Q: Which surface of the target does this nanobody cover? The target is a helix-turn-helix domain-containing protein from Actinomycetes, possibly just one domain of it.

Target: MDRMARVPSPIAALVGSRIVARRKELGISAAELSRRSGVSAANISFYENGRSLMNIGSLLRIASALEIDPSVLLDGVQLAVTEQQEYRG

Starting nanobody: QVQLQESGGGLVQAGGSLRLSCAASGSFREILVTDWDRQAPGKQRELVATINSGGDTDYADSVKGRFTISRDNAKNTVYLQMNSLKPEDTAVYYCNAIILLDDGSVIEYWGQGTQVTVSS

Here is the predicted structure of the unmutated complex.
């Protein structure tokens, strides 16, 4: 499966960086995060690489699997951040 | 102000190798994602390789096993090692990064591009 879709926004990259940082802090693989959260490994990869922003249900499952409050993943996330995003053709 | 500078492009015979560099300069907190894209004449830009803040990598199917993306955090530089090059790899290669700035804003930056030409 091709996981090279374009990054939809800086928001996705910020949330994704927190997921990967916490996962590595816990010493678990992306596959283990997938198993704990019930979110597919492919979607875990998309989220961690900033390619897609998850829905609320997936956010809650991932936060629970990472043993953190969901607010940790969302800290500082605001819609105004996306105003400077530029699409590339 | 953050700038990305690509280097390492050039002319190489098929089967050869090149290493591209993307150096980030300026003041920032963290590079969250770095991509290498390419665009051949008359074709759409395509994502070639990506590396995230945790060092995880992914590749387009057309380059898997031949290209390797890596990062030297001390130099704020991301590399693309391109082996077994083919004429269809001919393109302008761009680095793109999403960067967390010191003020908390998250901005996408683009390099100027570096030409890679693979002759048969």
């Amino acid at each position: 499966m091709d996981r090279m879709a374009r990054v939809p926004s800086p928001i996705a990259a910020l949330v994704g960086s927190r997921i990967v940082a916490r996962r590595k802090e816990l010493g678990i693989s992306a596959a283990e995060l997938s198993r704990r959260s019930g979110v597919s490994a492919a979607n875990i990869s998309f989220y961690e690489n900033g390619r897609s922003l998850m829905n609320i249900g997936s956010l809650l499952r991932i936060a629970s699997a990472l043993e953190i409050d969901p607010s940790v993943l969302l800290d500082g996330v605001q819609l105004a951040v996306t105003e400077q995003q530029e699409y590339r053709g | 102000q953050v700038q990305l500078q690509e280097s390492g492009g050039g002319l190489v015979q098929a089967g050869g190798s090149l290493r591209l560099s993307c150096a980030a300069s300026g003041s920032f907190r963290e590079i969250l994602v770095t991509d290498w894209d390419r665009q051949a004449p008359g074709k759409q830009r395509e994502l070639v390789a990506t590396i995230n803040s945790g060092g995880d990598t992914d590749y387009a199917d057309s380059v898997k096993g031949r290209f390797t993306i890596s990062r030297d955090n001390a130099k704020n530089t991301v590399y693309l090692q391109m082996n077994s090059l083919k004429p269809e790899d001919t393109a302008v290669y761009y680095c793109n990064a999403i960067i967390l700035l010191d003020d908390g804003s998250v901005i996408e930056y683009w390099g100027q591009g570096t030409q890679v030409t693979v002759s048969s």

A: It covers a largely nonpolar patch around target Pro10, Ala13 and Leu14, and a polar one formed by Arg23, Lys24, Glu48, Asn49 and Arg51. These sit in helices, except Arg51, which is in a loop. All structures and outcomes here are computed predictions, not measurements.

Q: Take the best design so far as the baseline. Binder Val106, in CDR3, rests against target Pro10, Leu14 and Val81. Does V106P help, hurt or do nothing?

A: It is predicted to help greatly, and it joins the baseline. The nanobody shifts, with its Pro106 keeping target Pro10 and Leu14 but leaving Val81. Proline restricts the backbone, so it may hold the loop in a shape that suits this nonpolar patch.

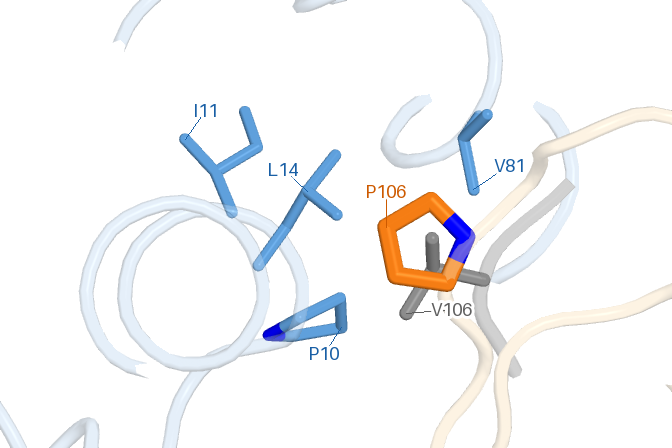
V106P is shown with the old side chain in gray, the new one in orange, and target Pro10, Ile11, Leu14 and Val81 in blue. Here and below, any dashes link polar atoms that lie close in one sampled model; the text follows the consensus of the predictions, so the two can differ.

Q: Binder Leu32, in CDR1, lies on target Ala13 and Leu14, and binder Asn52, in CDR2, hydrogen-bonds to target Asn49. Would L32M+N52I make a poorer binder?

A: Yes, a far poorer one by prediction. No reliable bound arrangement emerges, so there are no new contacts to read. Isoleucine's side chain cannot make that hydrogen bond, but either mutation could be responsible.

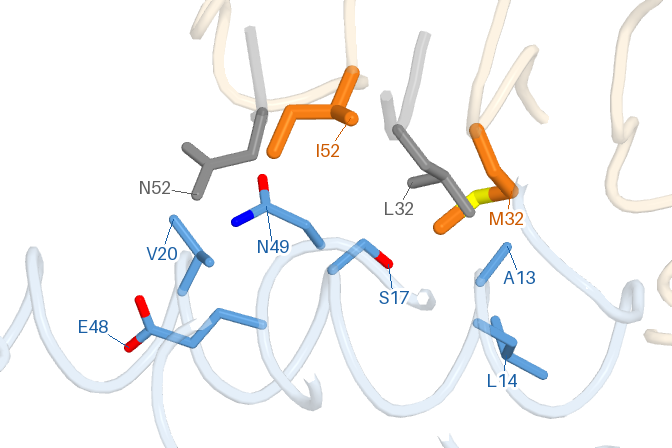
L32M+N52I is shown with target Ala13, Leu14, Val20 and Asn49.

Q: In CDR3, binder Asn96 grazes target Val7 and Pro8, and binder Ile107 grazes target Pro10. What is expected of N96W+I107D?

A: Probably diminished binding. The tryptophan leans on target Arg6 and Pro8, the aspartate just reaches Pro10, and binder Val33 gains contact with target Asn49. The added contacts don't explain the decline, though a charge beside the nonpolar patch may be costly.

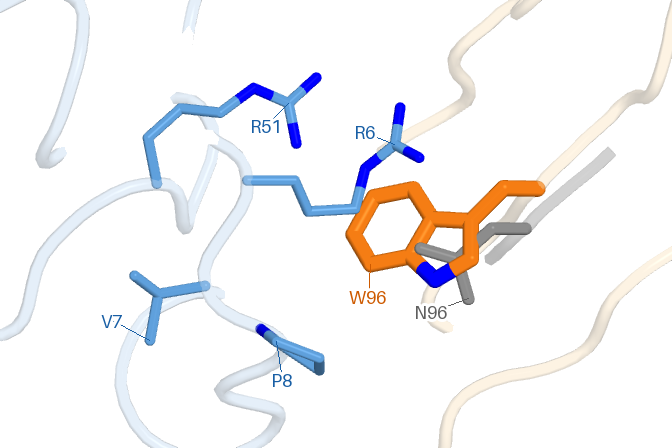
N96W is shown with target Arg6, Val7, Pro8 and Arg51.

Q: How would you rate N52F+P106M? It replaces the binder's hydrogen-bond partner for target Asn49 and the proline lying on target Pro10 and Leu14.

A: It hurts badly in the prediction, and the nanobody cannot be placed with confidence. Losing a polar contact and loosening CDR3 are both plausible causes that this mutant cannot separate.

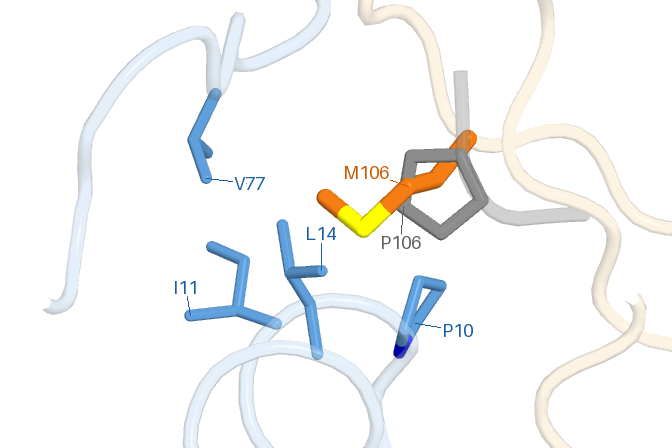
P106M is shown with target Pro10, Ile11, Leu14 and Val77.

Q: Binder Ile98, in CDR3, sits against target Pro8, Pro10 and Ala13, while binder Pro106 covers target Pro10 and Leu14. Suppose I98L+P106D were present. Would binding suffer?

A: Yes, predicted binding falls sharply, with no dependable model of the complex. Aspartate would bring a charge to a nonpolar surface and remove proline's rigidity, although leucine's different branching may also matter.

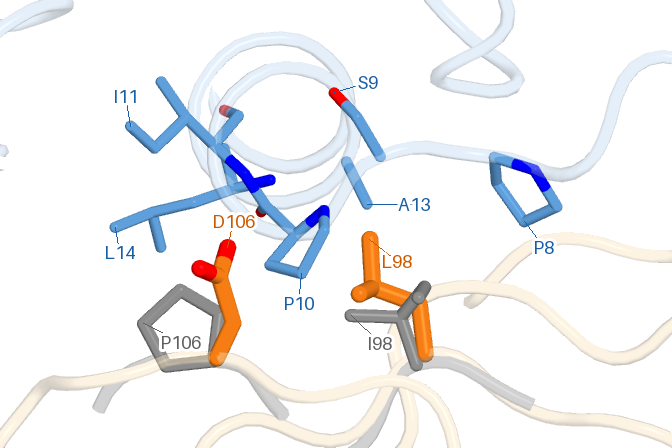
I98L+P106D is laid onto the earlier design's pose, beside target Pro8, Pro10, Ala13 and Leu14.

Q: In CDR2, the backbone of binder Gly54 hydrogen-bonds to target Lys24, and binder Asp56 forms salt bridges with target Arg23 and Lys24, near the like-charged Glu48. What should G54E+D56V do?

A: Probably weaken binding a great deal. The glutamate touches target Val20 and forms a salt bridge with Lys24, while the valine only brushes Asn49. Binder Asp35 picks up target Pro8, but binder Thr50 loses its hydrogen bond to target Arg51. The relocated acid seems a poor substitute for one that also reaches target Arg23.

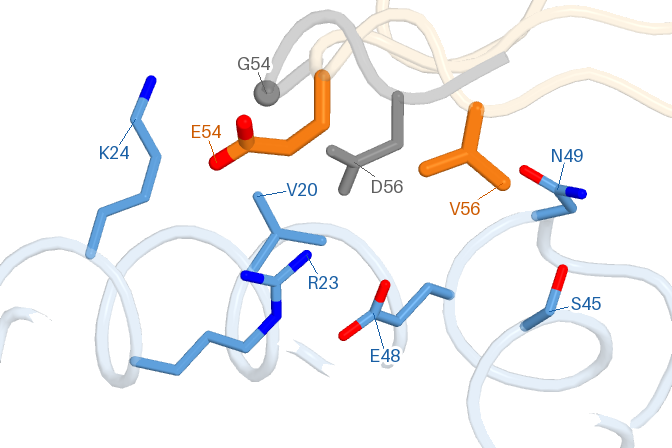
G54E+D56V is shown with target Val20, Arg23, Lys24, Glu48 and Asn49.

Q: Binder Ser53, in CDR2, skims target Ser17 and Val20. Is S53H helpful, harmful or neutral?

A: Harmful, as computed. The histidine hydrogen-bonds to the backbone of target Ser17 and lies against Ser17 and Ala21, so the contacts don't account for the loss. Partly burying a polar ring may cost more than it returns.

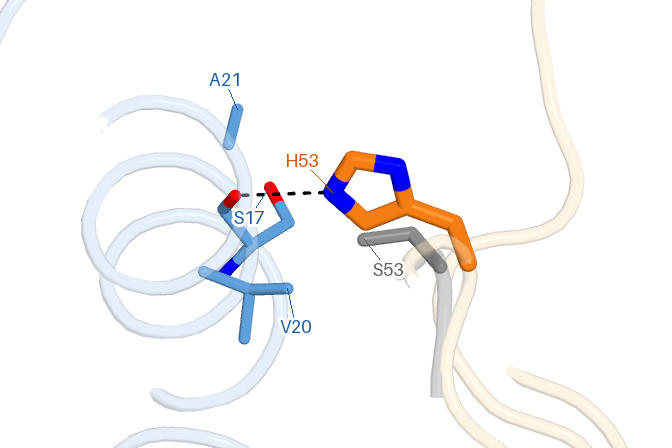
S53H is shown with target Ser17, Val20 and Ala21.

Q: Binder Asn52 bonds to target Asn49, and binder Leu100, in CDR3, meets target Leu14. Would N52D+L100F leave the nanobody worse off?

A: Yes, it is predicted to be much worse, and its position on the target is uncertain. Aspartate lacks asparagine's side-chain hydrogen-bond donor and may be repelled by target Glu48. The phenylalanine could also be too bulky.

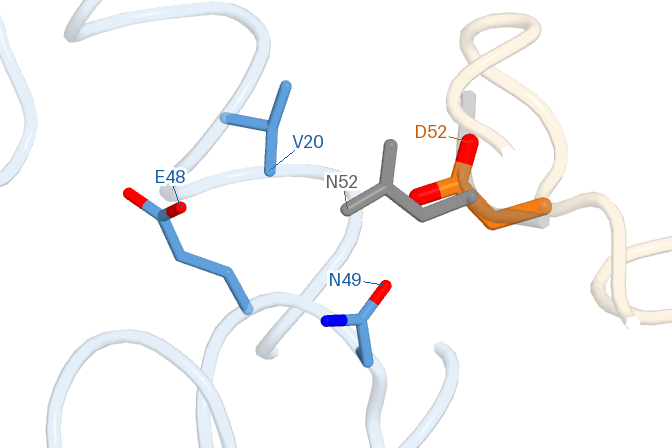
N52D is shown with target Val20, Glu48 and Asn49.

Q: Binder Asp35, in CDR1, forms a salt bridge with target Arg51. What is the expected outcome of D35E?

A: Probably much weaker binding. The nanobody moves, the glutamate only grazes target Val7, and target Arg51 loses both the salt bridge and its hydrogen bond from binder Thr50. The charge is unchanged, which suggests that this site depends on side-chain length.

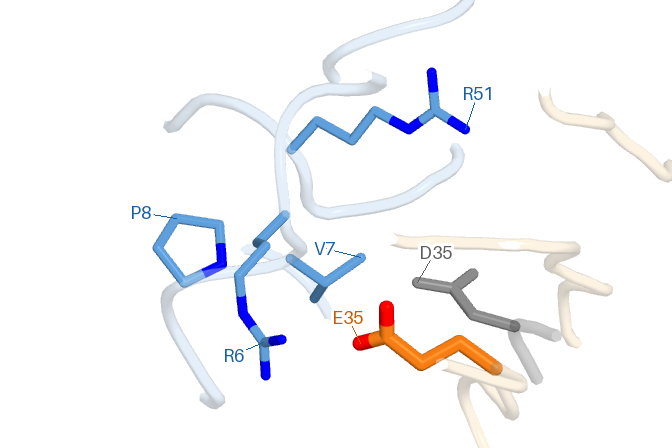
D35E is shown with target Arg6, Val7, Pro8 and Arg51.

Q: How does L32H rate, changing the binder leucine that covers target Ala13 and Leu14?

A: It hurts predicted binding severely, and no convincing complex forms in the model. Because it comes alone, this mutation points to position 32 itself. A flat, polar histidine probably matches those hydrocarbon side chains less well than leucine does.

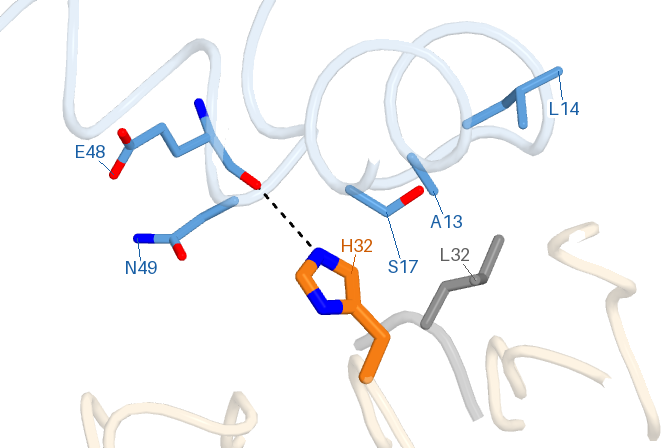
L32H is shown with target Ala13, Leu14 and Ser17.

Q: Binder Asp56 pairs with target Arg23 and Lys24, and binder Ile98 contacts target Pro8, Pro10 and Ala13. Would D56S+I98F give a poorer binder?

A: Yes, a far poorer one is expected. The serine merely brushes target Asn49, and the phenylalanine spreads over Val7, Ser9, Pro10 and Ala13. The nanobody shifts, bringing its Val33 onto target Ala13, its Leu47 onto target Met4, and its Asp37 into a salt bridge with target Arg6. These gains apparently cannot offset the lost salt bridges, the larger ring, or both.

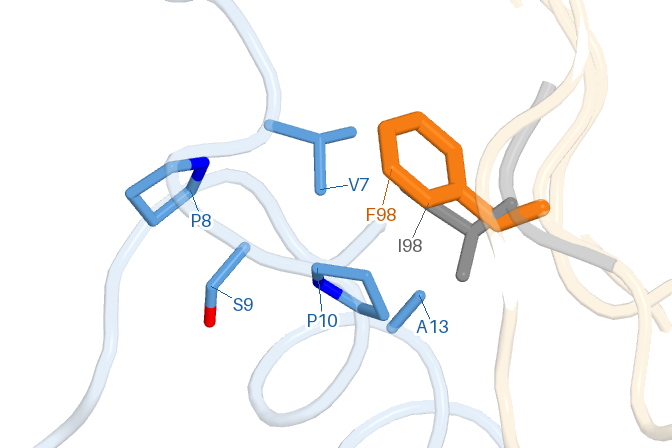
I98F is shown with target Val7, Pro8, Ser9, Pro10 and Ala13.

Q: Binder Val33, in CDR1, rests on target Pro8, and binder Asn52 has its bond to target Asn49. What is the forecast for V33F+N52W?

A: Probably a steep drop in binding. The mutant has no trustworthy placement, so crowding by the two large rings and loss of the hydrogen bond are only possible explanations.

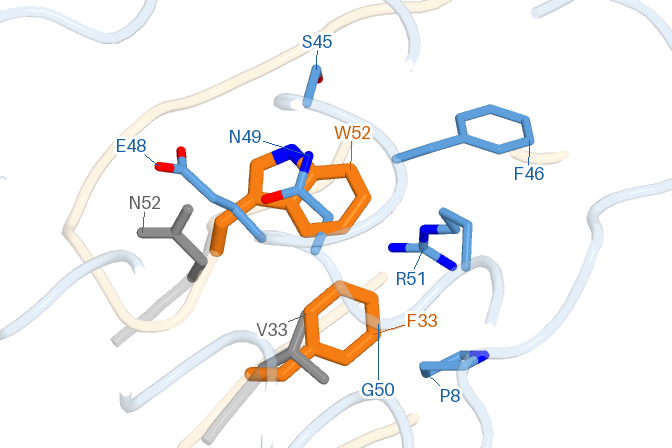
V33F+N52W is laid onto the earlier design's pose, beside target Pro8, Glu48, Asn49 and Arg51.

Q: Does N52Y alone help, hurt or change nothing at that contact with target Asn49?

A: It is computed to hurt greatly. The tyrosine lies against target Val7 and Asn49 without the hydrogen bond, and the nanobody is displaced. Binder Asp56 moves away from the like charge of target Glu48, but binder Thr50 loses its bond to target Arg51. Every mutant replacing binder Asn52 so far fares badly, consistent with a need for a small neutral amide, though only this one isolates the position.

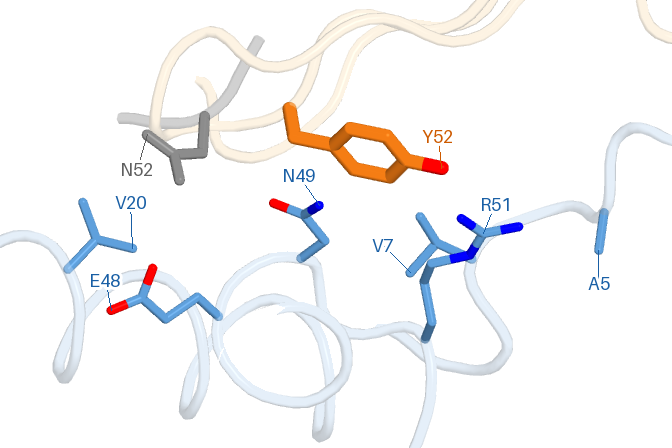
N52Y is shown with target Val7, Glu48, Asn49 and Arg51.

Q: Binder Ile107 makes only glancing contact with target Pro10. With I107P, would binding be poorer?

A: Yes, according to the prediction. The new proline just reaches target Tyr87, the nanobody shifts, and binder Pro106 comes off target Leu14. A second consecutive proline may bend CDR3 away from a useful shape.

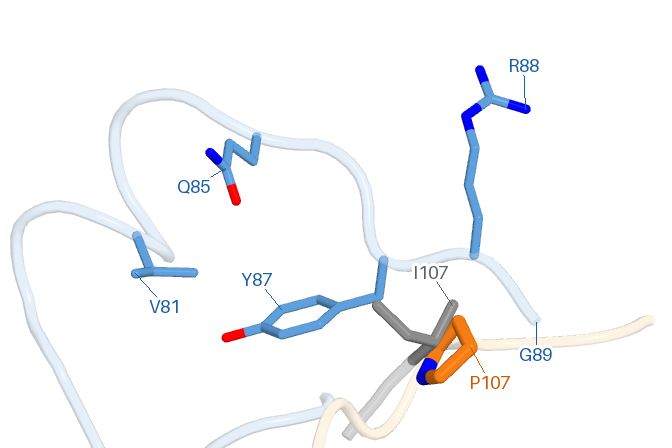
I107P is shown with target Val81, Gln85 and Tyr87.

Q: What is expected from S53Y, at the binder serine that lightly touches target Ser17 and Val20?

A: Probably improved binding, and the baseline becomes S53Y+V106P. The tyrosine lies along target Ser17, Val20 and Ala21, and binder Asn52 settles more closely against target Asn49. Since histidine is unfavorable here, a ring alone is not enough. Tyrosine's larger, more hydrophobic ring may cover this helix face better.

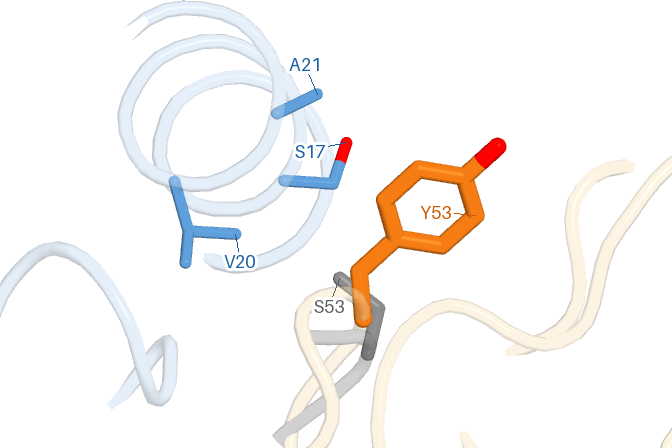
S53Y is shown with target Ser17, Val20 and Ala21.

Q: In this baseline, binder Ser105 and Ile107 in CDR3 have no consistent target contact. How do you rate S105R+I107V?

A: About neutral for predicted binding, so the baseline stays. The arginine reaches target Leu79 and forms a salt bridge with Glu83, which the valine grazes. Such a peripheral salt bridge may only just repay the cost of shedding water and ordering a long side chain.

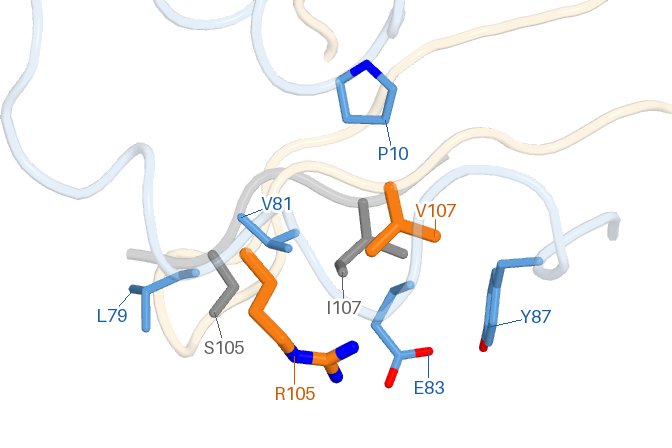
S105R+I107V is shown with target Leu79, Val81 and Glu83.

Q: Binder Ile98 now rests on target Pro10 and Ala13, and binder Glu108, also in CDR3, skims target Pro10. Would I98V+E108L make a poorer binder?

A: No, a better one is predicted, and both mutations are kept. The valine contacts target Pro8, Pro10 and Ala13, and the leucine also meets Pro8. Trimming one side chain and making the other nonpolar may improve the fit around these prolines, but neither can be credited alone.

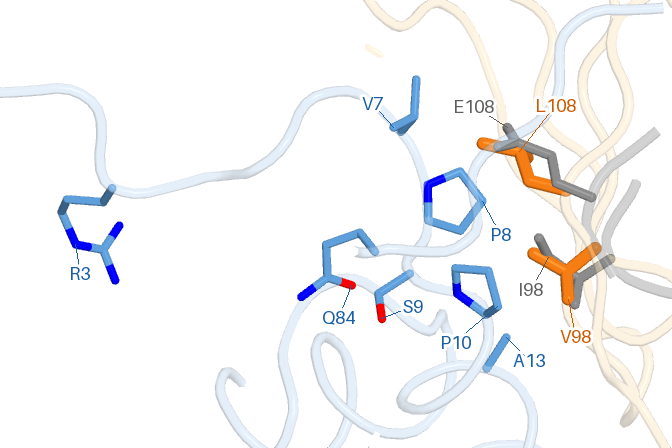
I98V+E108L is shown with target Pro8, Pro10 and Ala13.

Q: Which design is best overall?

A: S53Y+I98V+V106P+E108L, which is predicted to bind far better than the starting nanobody, with a confidently modelled interface.

Final nanobody: QVQLQESGGGLVQAGGSLRLSCAASGSFREILVTDWDRQAPGKQRELVATINYGGDTDYADSVKGRFTISRDNAKNTVYLQMNSLKPEDTAVYYCNAVILLDDGSPILYWGQGTQVTVSS

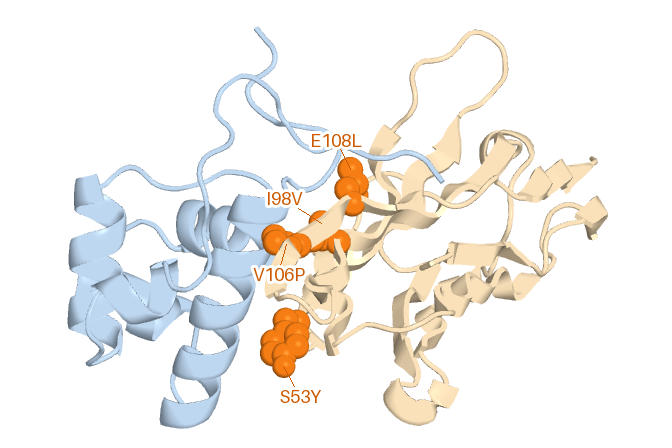
The whole final complex is shown with the target in pale blue, the binder in pale orange, and the side chains that differ from the start as orange spheres.

Q: What does this target want from a binder?

A: The predictions favor nonpolar side chains over target Pro8, Pro10, Ala13 and Leu14, supplied by binder Leu32, Val33, Val98, Leu100, Pro106 and Leu108, with the proline giving the largest gain. They also favor binder Tyr53 against target Ser17 and Ala21.

On the polar patch, they favor short, well-placed partners: binder Asp35 and Thr50 for target Arg51, binder Asn52 for target Asn49, the backbone of binder Gly54 for target Lys24, and binder Asp56 for target Arg23 and Lys24.

In the binder, they disfavor histidine at 32 or 53, a longer acid at 35, tyrosine at 52 and proline at 107. Other replacements of Asn52, and loss of Asp56 or Pro106, also look risky, though that evidence comes from paired mutations. Added contacts do not reliably improve predicted binding, especially when they come at the expense of these polar pairings.